A minibinder for a DUF6960 family protein from Deinococcus

A tryptophan lies on a strand of this target, with leucine, isoleucine and acidic side chains for neighbors. The target is a DUF6960 family protein from Deinococcus, possibly a single domain of it, and the binder is a 74-residue miniprotein. All structures and binding effects described here are computed, and none is measured.

Target sequence: MEKVRRFGLYPWFEEHGVHLVHSDDLDAWRALGPYGRVFELLGEEGEYLALGYGDQIFWVRPELWRELRDVPFGVGDRVQTQDRIEGIIYEALWHHQHEQAFYLILKQGRRTTKRYSKYDLT

Starting binder: QDRHQRYAGWSDEEKYREAERLVAAGDLHEARKAAYRILFYGDDEDIRARAVEVLEQAAKEMGLPDSKFFLRAQ

The two are predicted to dock like this:
């Protein structure tokens, strides 16, 4: 069996320190606002983790990484809804009370606002 | 323009040409990101193998240790 994709949270605020984020990534990291987003762990590079959020990739130190279980999809994934509409995930967010990811998708290149769970997508 | 759509419509080959351009320009940090996009989101296995070479070349030029990749797609 191939290795399973790994996903997690990085609940960073400015008070945790900018040293936790590679200096070349800091402006994009702030612009994204990482809290509450579900990242994919892509690799390790020296003392950094490489975190993916669609086509955005950030090098961060591992101290705040919280790995999640049972997350099957991430930003950038091509998925199909139960009514057979294809889309691309453009947001993957964590619902703390429900302890599960929810997703927003692009349909025909346009952002839509319905929140999908893993049970709504294939 | 939405940054989630920056590479929308690019073929794997076009993404690879961008990675090569970034290496040639000395923008090694961005070159590594371009290689990651191809490796994890690309469809063409030959181009994905070439993206690994870009990632390793950039790491070597930056003086970084060998890269370790999680969840190698097959």
């Amino acid at each position: 069996m191939e290795k399973v994709r790994r996903f997690g949270l990085y609940p960073w605020f400015e008070e945790h320190g900018v040293h936790l984020v590679h200096s070349d990534d800091l402006d994009a990291w702030r612009a994204l606002g990482p809290y509450g987003r579900v990242f994919e762990l892509l690799g390790e590079e020296g003392e950094y983790l490489a975190l993916g959020y669609g086509d955005q990739i950030f090098w961060v130190r591992p101290e705040l990484w919280r790995e999640l279980r049972d997350v099957p999809f991430g930003v950038g994934d091509r998925v199909q809804t139960q009514d057979r509409i294809e889309g691309i995930i453009y947001e993957a967010l964590w619902h703390h009370q429900h302890e599960q990811a929810f997703y927003l998708i692009l349909k025909q290149g346009r952002r839509t606002t319905k929140r999908y769970s893993k049970y709504d997508l294939t | 323009q939405d940054r989630h759509q920056r590479y929308a419509g690019w073929s794997d080959e076009e993404k690879y040409r961008e990675a090569e351009r970034l290496v040639a320009a000395g923008d090694l940090h961005e070159a590594r990101k371009a290689a990651y996009r191809i490796l994890f989101y690309g469809d063409d296995e030959d181009i994905r193998a070439r993206a690994v070479e870009v990632l390793e070349q950039a790491a070597k030029e930056m003086g970084l240790p060998d890269s370790k990749f999680f969840l190698r797609a097959q």

The binder lays its second helix across that tryptophan, W59, while loops near its two ends reach the surrounding surface. Each step mutates the best design so far and is compared with it.

The first step is Y36Q. The binder's Y36, on the second helix, rests against the target's L42, E45, A50, I57 and W59 and hydrogen-bonds to E45. Placed in the starting design, the mutation shifts predicted binding very unfavorably and is dropped. No reliable bound arrangement emerges, probably because glutamine cannot cover this largely nonpolar patch as a ring does.

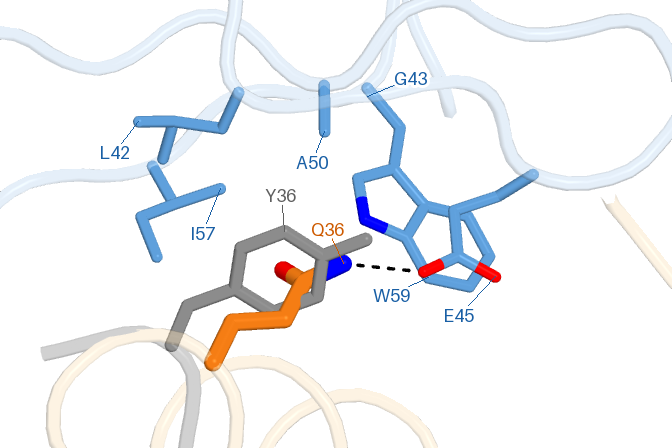
Y36Q beside the target's L42, E45, I57 and W59, with the old side chain gray, the new one orange and target residues blue. Only one of the repeated predictions is pictured each time, with dashes for its possible hydrogen bonds; only those that persist from model to model count as bonds in the text.

Q5L changes a residue in the N-terminal loop that only grazes the target's L106 and G109. After it, the binder is predicted to hold on much more tightly, and this becomes the best design so far. L5 settles against the target's I88, Y90 and L106, while the binder's H4 gains contact with Y53 and Q56 and a backbone hydrogen bond with D55. Burying leucine among nonpolar groups likely anchors the loop.

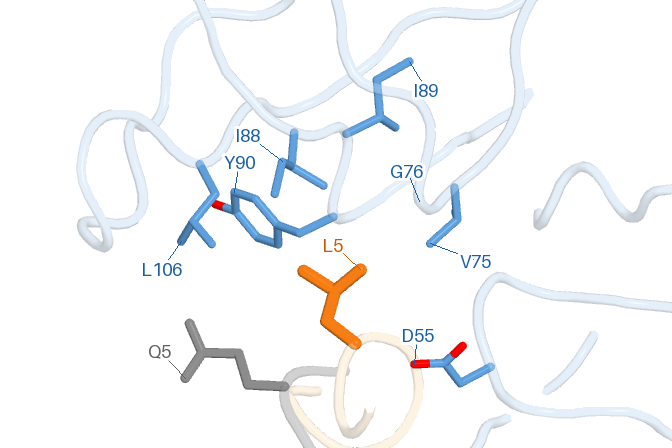
Q5L with the target's I88, Y90 and L106.

R37V and F69K come together. The helix residue R37 lies against the target's D55 and hydrogen-bonds to its backbone, and F69, in the C-terminal loop, brushes E45. With both present, the modelled hold loosens sharply, and the pair is discarded. V37 touches D55 without the hydrogen bond, K69 forms a salt bridge with the target's E44, and the binder's L5 loses I88. A new salt bridge evidently does not guarantee a gain, though neither mutation can be blamed alone.

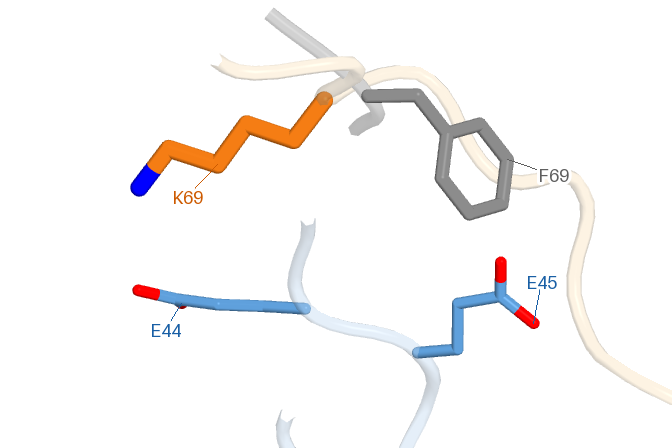
F69K with the target's E44 and E45.

K33L replaces a helix lysine that pairs with the target's D25, hydrogen-bonds to the backbone of I57 and lies along I57 and W59. By prediction it is a large loss for binding, and lysine stays. The complex has no dependable pose. Leucine offers nonpolar surface but no charged tip, which is probably what D25 requires.

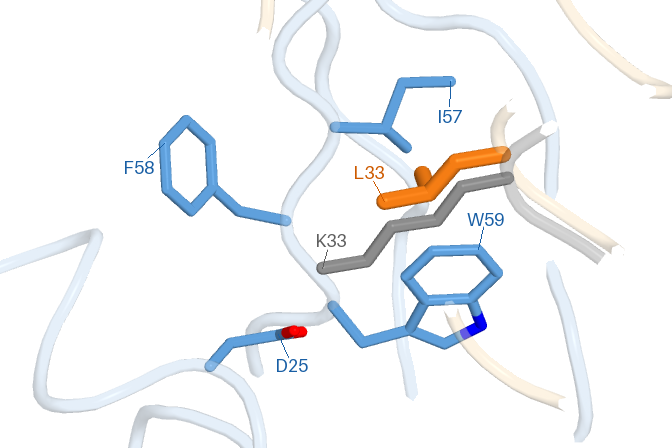
K33L, laid onto the earlier design's pose, with the target's D25, I57 and W59.

R32F and R37K alter the same helix, where R32 forms a salt bridge with the target's E45 and leans on W59, and R37 bonds to the D55 backbone. The pair appears strongly unfavorable to predicted binding and is set aside. No convincing placement is found. Phenylalanine cannot pair with E45, a plausible cause, but its effect is not separated from that of R37K.

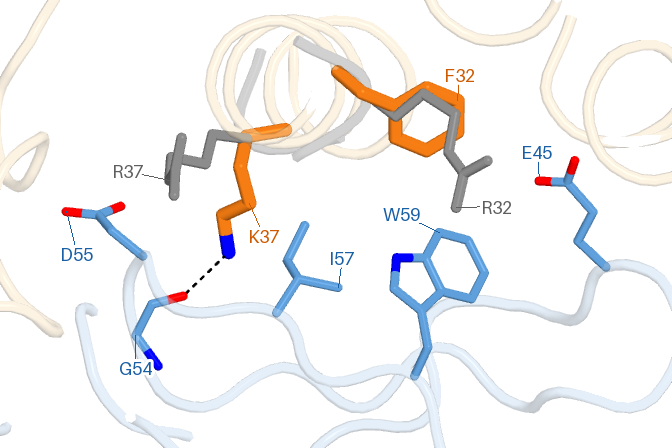
R32F and R37K with the target's E45, D55 and W59.

K33Q and R37Q remove the binder's charges facing the target's D25 and D55. With them in place, the binder is expected to bind far worse, and neither is kept. The glutamines preserve the hydrogen bonds to the I57 and D55 backbones, but the D25 salt bridge goes, the pose shifts, and the binder's H29 loses contacts with H22, D24 and D25. Read alongside K33L, this suggests that charge matters at position 33.

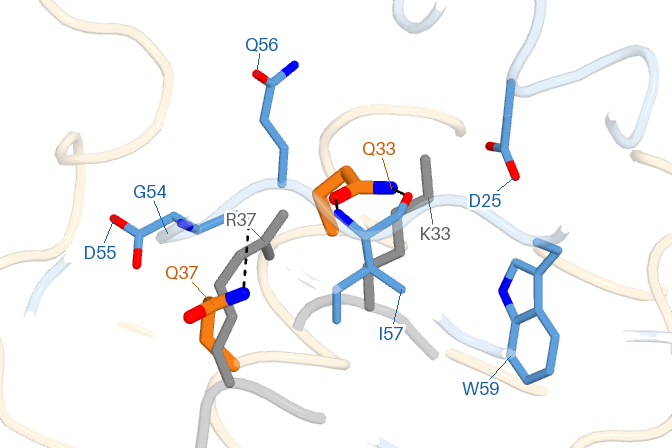
K33Q and R37Q with the target's D25, D55, I57 and W59.

Next come H4N and R32K. The binder's H4 touches the target's Y53, Q56 and V75 and hydrogen-bonds to the backbones of D55 and Y90, while R32 meets E45 and W59. Together the mutations shift predicted binding favorably, and both are carried forward. N4 retains the backbone bonds and adds a hydrogen bond to Q56, and K32 keeps the E45 salt bridge. The small amide may suit this polar spot, although the credit belongs to the pair.

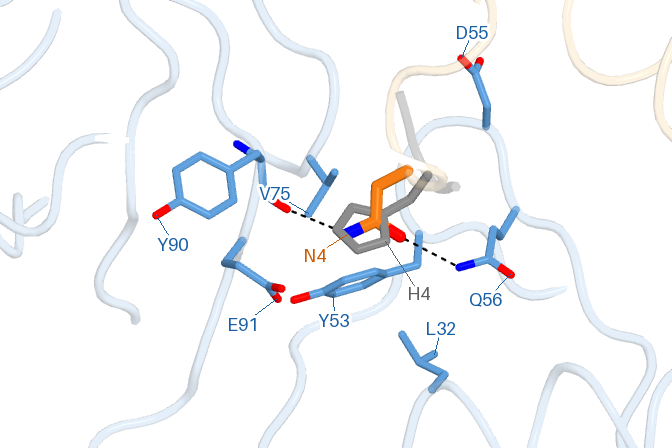
H4N with the target's Y53, D55, Q56 and Y90.

A59I lies in the binder's third helix, where the alanine has no steady contact with the target. After the mutation, the modelled binder holds on more tightly, so I59 is retained. It makes no steady contact either, and the interface does not explain the gain. Better packing within the binder is one possibility.

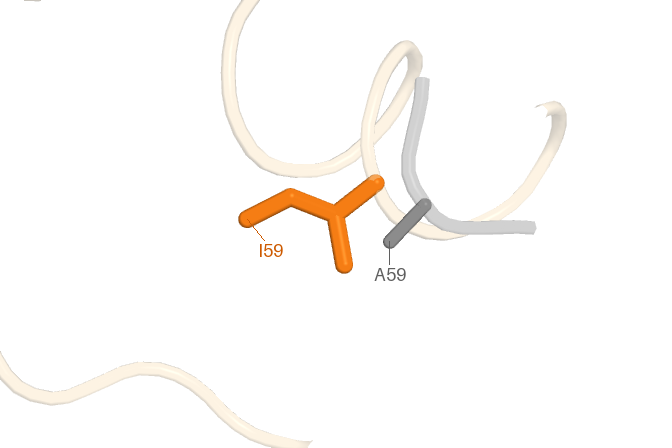
A59I, with no target residue close enough to be drawn.

R37V returns, now with L71G. R37 still bonds to the target's D55 backbone, and L71, in the C-terminal loop, scarcely reaches the target's K3. With both mutations present, the predicted hold tightens, giving a new best design so far. V37 rests on D55, G71 makes a backbone hydrogen bond with the target's V4, and the binder's R3 and Y41 gain hydrogen bonds to the A31 backbone and E40, respectively. Glycine's flexibility may let the loop approach. R37V has now appeared in both a loss and a gain, so its own contribution is unresolved.

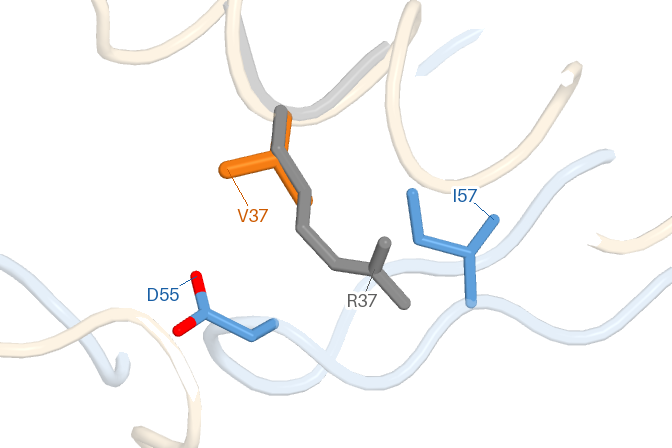
R37V with the target's D55 and I57.

Y41R and F70K replace aromatic residues. Y41, on the second helix, hydrogen-bonds to the target's E40. The loop residue F70 covers the target's R6 and the stretch from L41 to E44, and pairs backbones with L42. The combination is a large computed loss for binding and is rejected. R41 finds a salt bridge with D55 and a hydrogen bond to the V75 backbone, but K70 hardly touches even E44. Losing the ring's broad contact likely outweighs the new polar ones.

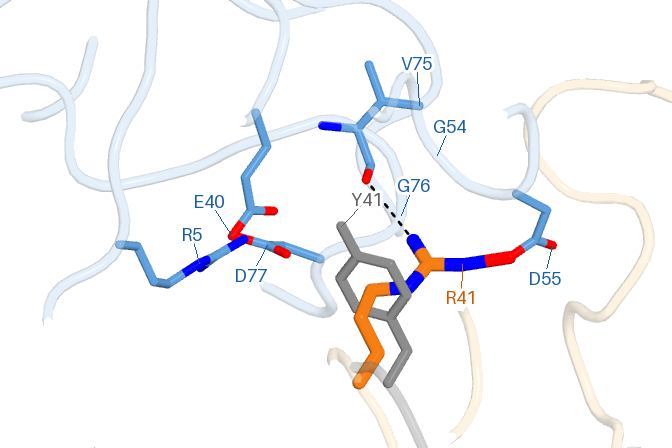
Y41R with the target's E40, G54, D55 and V75.

F70K is then tried alone, removing the same ring from the target's R6 and L41 to E44. It appears highly unfavorable to predicted binding, and F70 remains. Here lysine keeps the backbone bond and much of the contact, and even forms a salt bridge with E44, but it brings positive charge near the target's R6. A thin, charged chain seems a poor substitute for a flat ring.

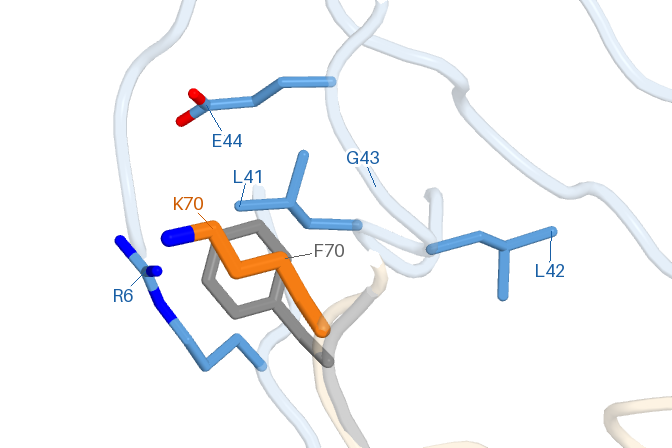
F70K with the target's R6, L41, L42, G43 and E44.

M62Q changes a third-helix residue that has no lasting target contact. With it in place, the binder is expected to bind worse, and the mutation is left behind. Q62 also stays clear of the target, while the binder's R3 and Y41 lose their hydrogen bonds to A31 and E40. Any effect is presumably indirect, perhaps through the binder's own packing.

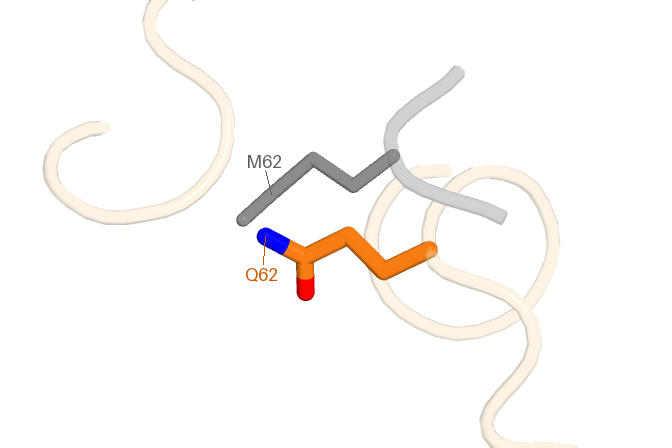
M62Q, with no target residue near enough to be shown.

R3P removes a loop arginine that bonds to the target's A31 backbone and touches L32, but also sits near the like charges of the target's R37 and R111. In the best design so far, it shifts predicted binding very unfavorably and is dropped. No trustworthy pose results. Proline removes the repulsion, but it also gives up the arginine's reach and may bend the loop out of register.

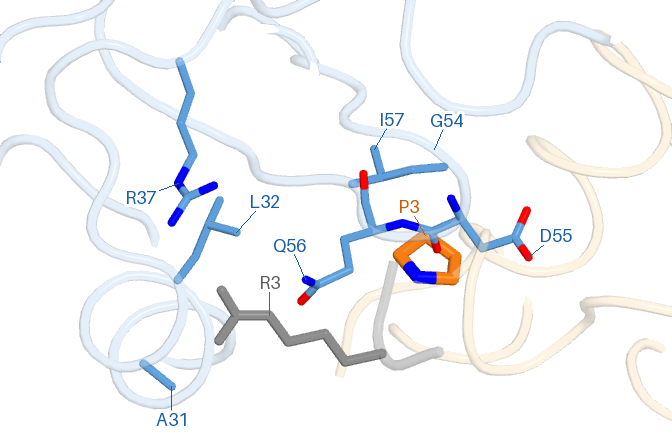
R3P, laid onto the earlier design's pose, with the target's A31, L32 and R37.

R6P falls in the same loop, where the binder's R6 hydrogen-bonds through its backbone to the target's D55. After it, the binder is predicted to hold on far more loosely, so arginine stays. The binder finds no settled position. Proline lacks a backbone NH and restricts the chain, either of which could break the link to D55.

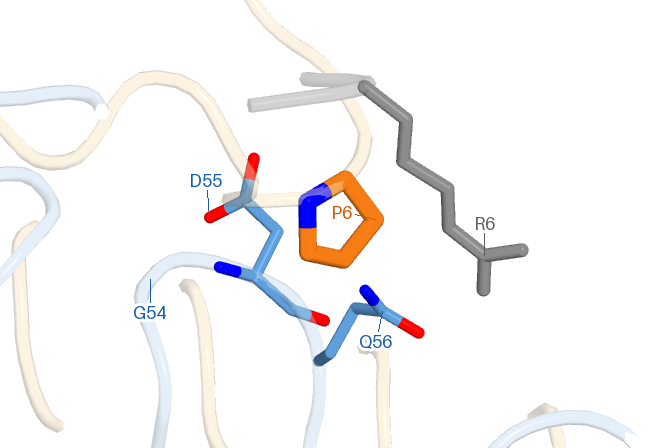
R6P, laid onto the earlier design's pose, with the target's G54, D55 and Q56.

F70L puts an aliphatic side chain in place of the ring that spans the target's R6 and L41 to E44. With it present, the computed hold loosens greatly, and it is not kept. L70 still meets L41, L42 and G43 and keeps its backbone bond, but it misses R6 and E44, and the binder's G71 loses its bond to V4. Nonpolar character alone seems insufficient without the breadth of the ring.

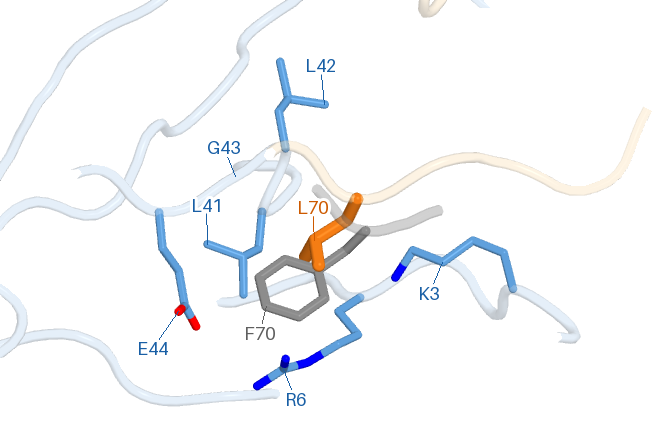
F70L with the target's R6, L41, L42, G43 and E44.

L5I and H29T affect separate patches. The binder's L5 sits against the target's I88, Y90 and L106, and the helix residue H29 touches H22, D24, D25 and W59, hydrogen-bonding to D25. The pair is a large predicted loss for binding and is discarded. No credible complex is obtained. Isoleucine branches closer to the backbone than leucine, and threonine is shorter than histidine, so either could spoil the fit.

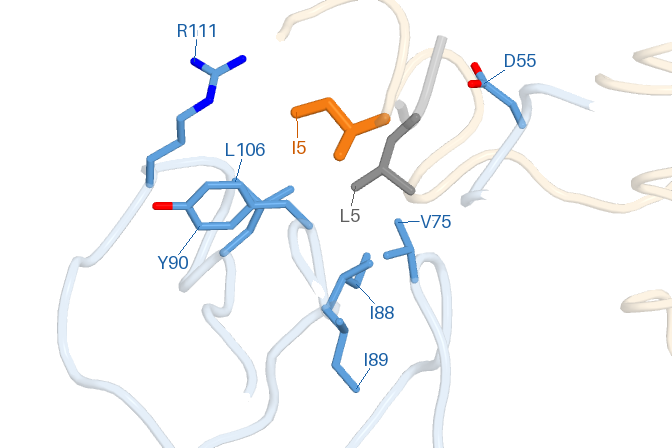
L5I with the target's I88, Y90 and L106.

I38V is combined with F70K. I38, on the second helix, has no steady target contact, whereas F70 lies across the target's R6 and L41 to E44. The pair appears very unfavorable to modelled binding and is not adopted. Neither new residue holds a contact with the target. Since F70K alone already gives a large loss, little can be inferred about I38V.

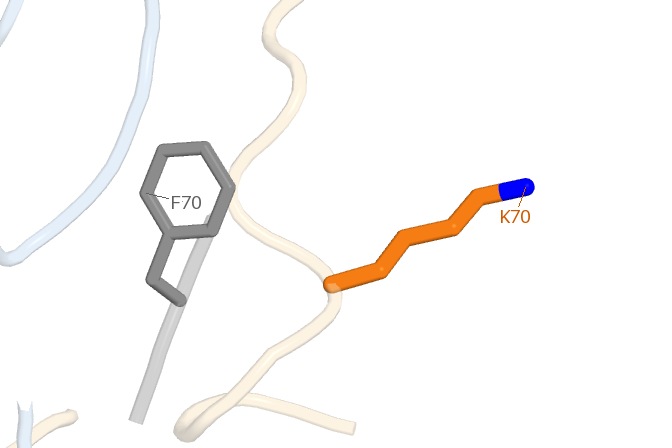
F70K, with the old binder laid onto the new pose and no target residue close enough to be drawn.

Y36F removes only the hydroxyl from a ring that now rests on the target's L42, A50, I57 and W59. With it in place, the binder is expected to bind far worse, and tyrosine stays. F36 loses A50, and elsewhere the binder's Y41 loses its bond to E40 and F70 its contact with the target's R6. The hydroxyl may help fill the site, but it has no steady hydrogen bond to the target at this stage, and the contacts only partly explain so large a loss.

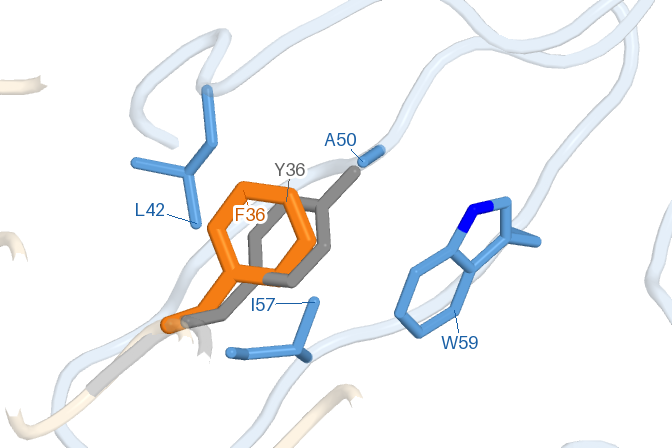
Y36F with the target's L42, A50, I57 and W59.

The best design overall is the one reached with R37V and L71G, which also carries H4N, Q5L, R32K and A59I. It is predicted to bind far better than the starting design, with a confidently modelled interface.

Final binder: QDRNLRYAGWSDEEKYREAERLVAAGDLHEAKKAAYVILFYGDDEDIRARAVEVLEQAIKEMGLPDSKFFGRAQ

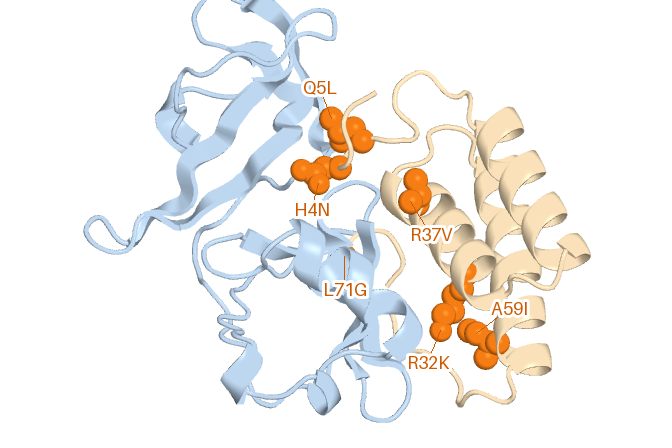
The final complex, with the target pale blue, the binder pale orange and side chains that differ from the start as orange spheres.

The predictions favor a binder that grips this target with a helix and both flanking loops. On the helix, they favor tyrosine at position 36 over the target's L42, A50, I57 and W59, and lysine at 33 facing D25. The best design also has a positive residue at 32 facing E45 and histidine at 29 beside D25, though these positions are only tested in pairs. In the N-terminal loop, the predictions favor leucine at 5 against the target's I88, Y90 and L106, and a backbone free to hydrogen-bond with D55. In the C-terminal loop, they favor phenylalanine at 70 across the target's R6 and L41 to E44. Asparagine at 4, valine at 37 and glycine at 71 are supported only in combination, while isoleucine at 59 and methionine at 62 seem to help indirectly.

The predictions argue against proline at binder positions 3 and 6, removing the charge at 33, trimming the side chains at 36 and 70, and trading broad aromatic contact for a salt bridge.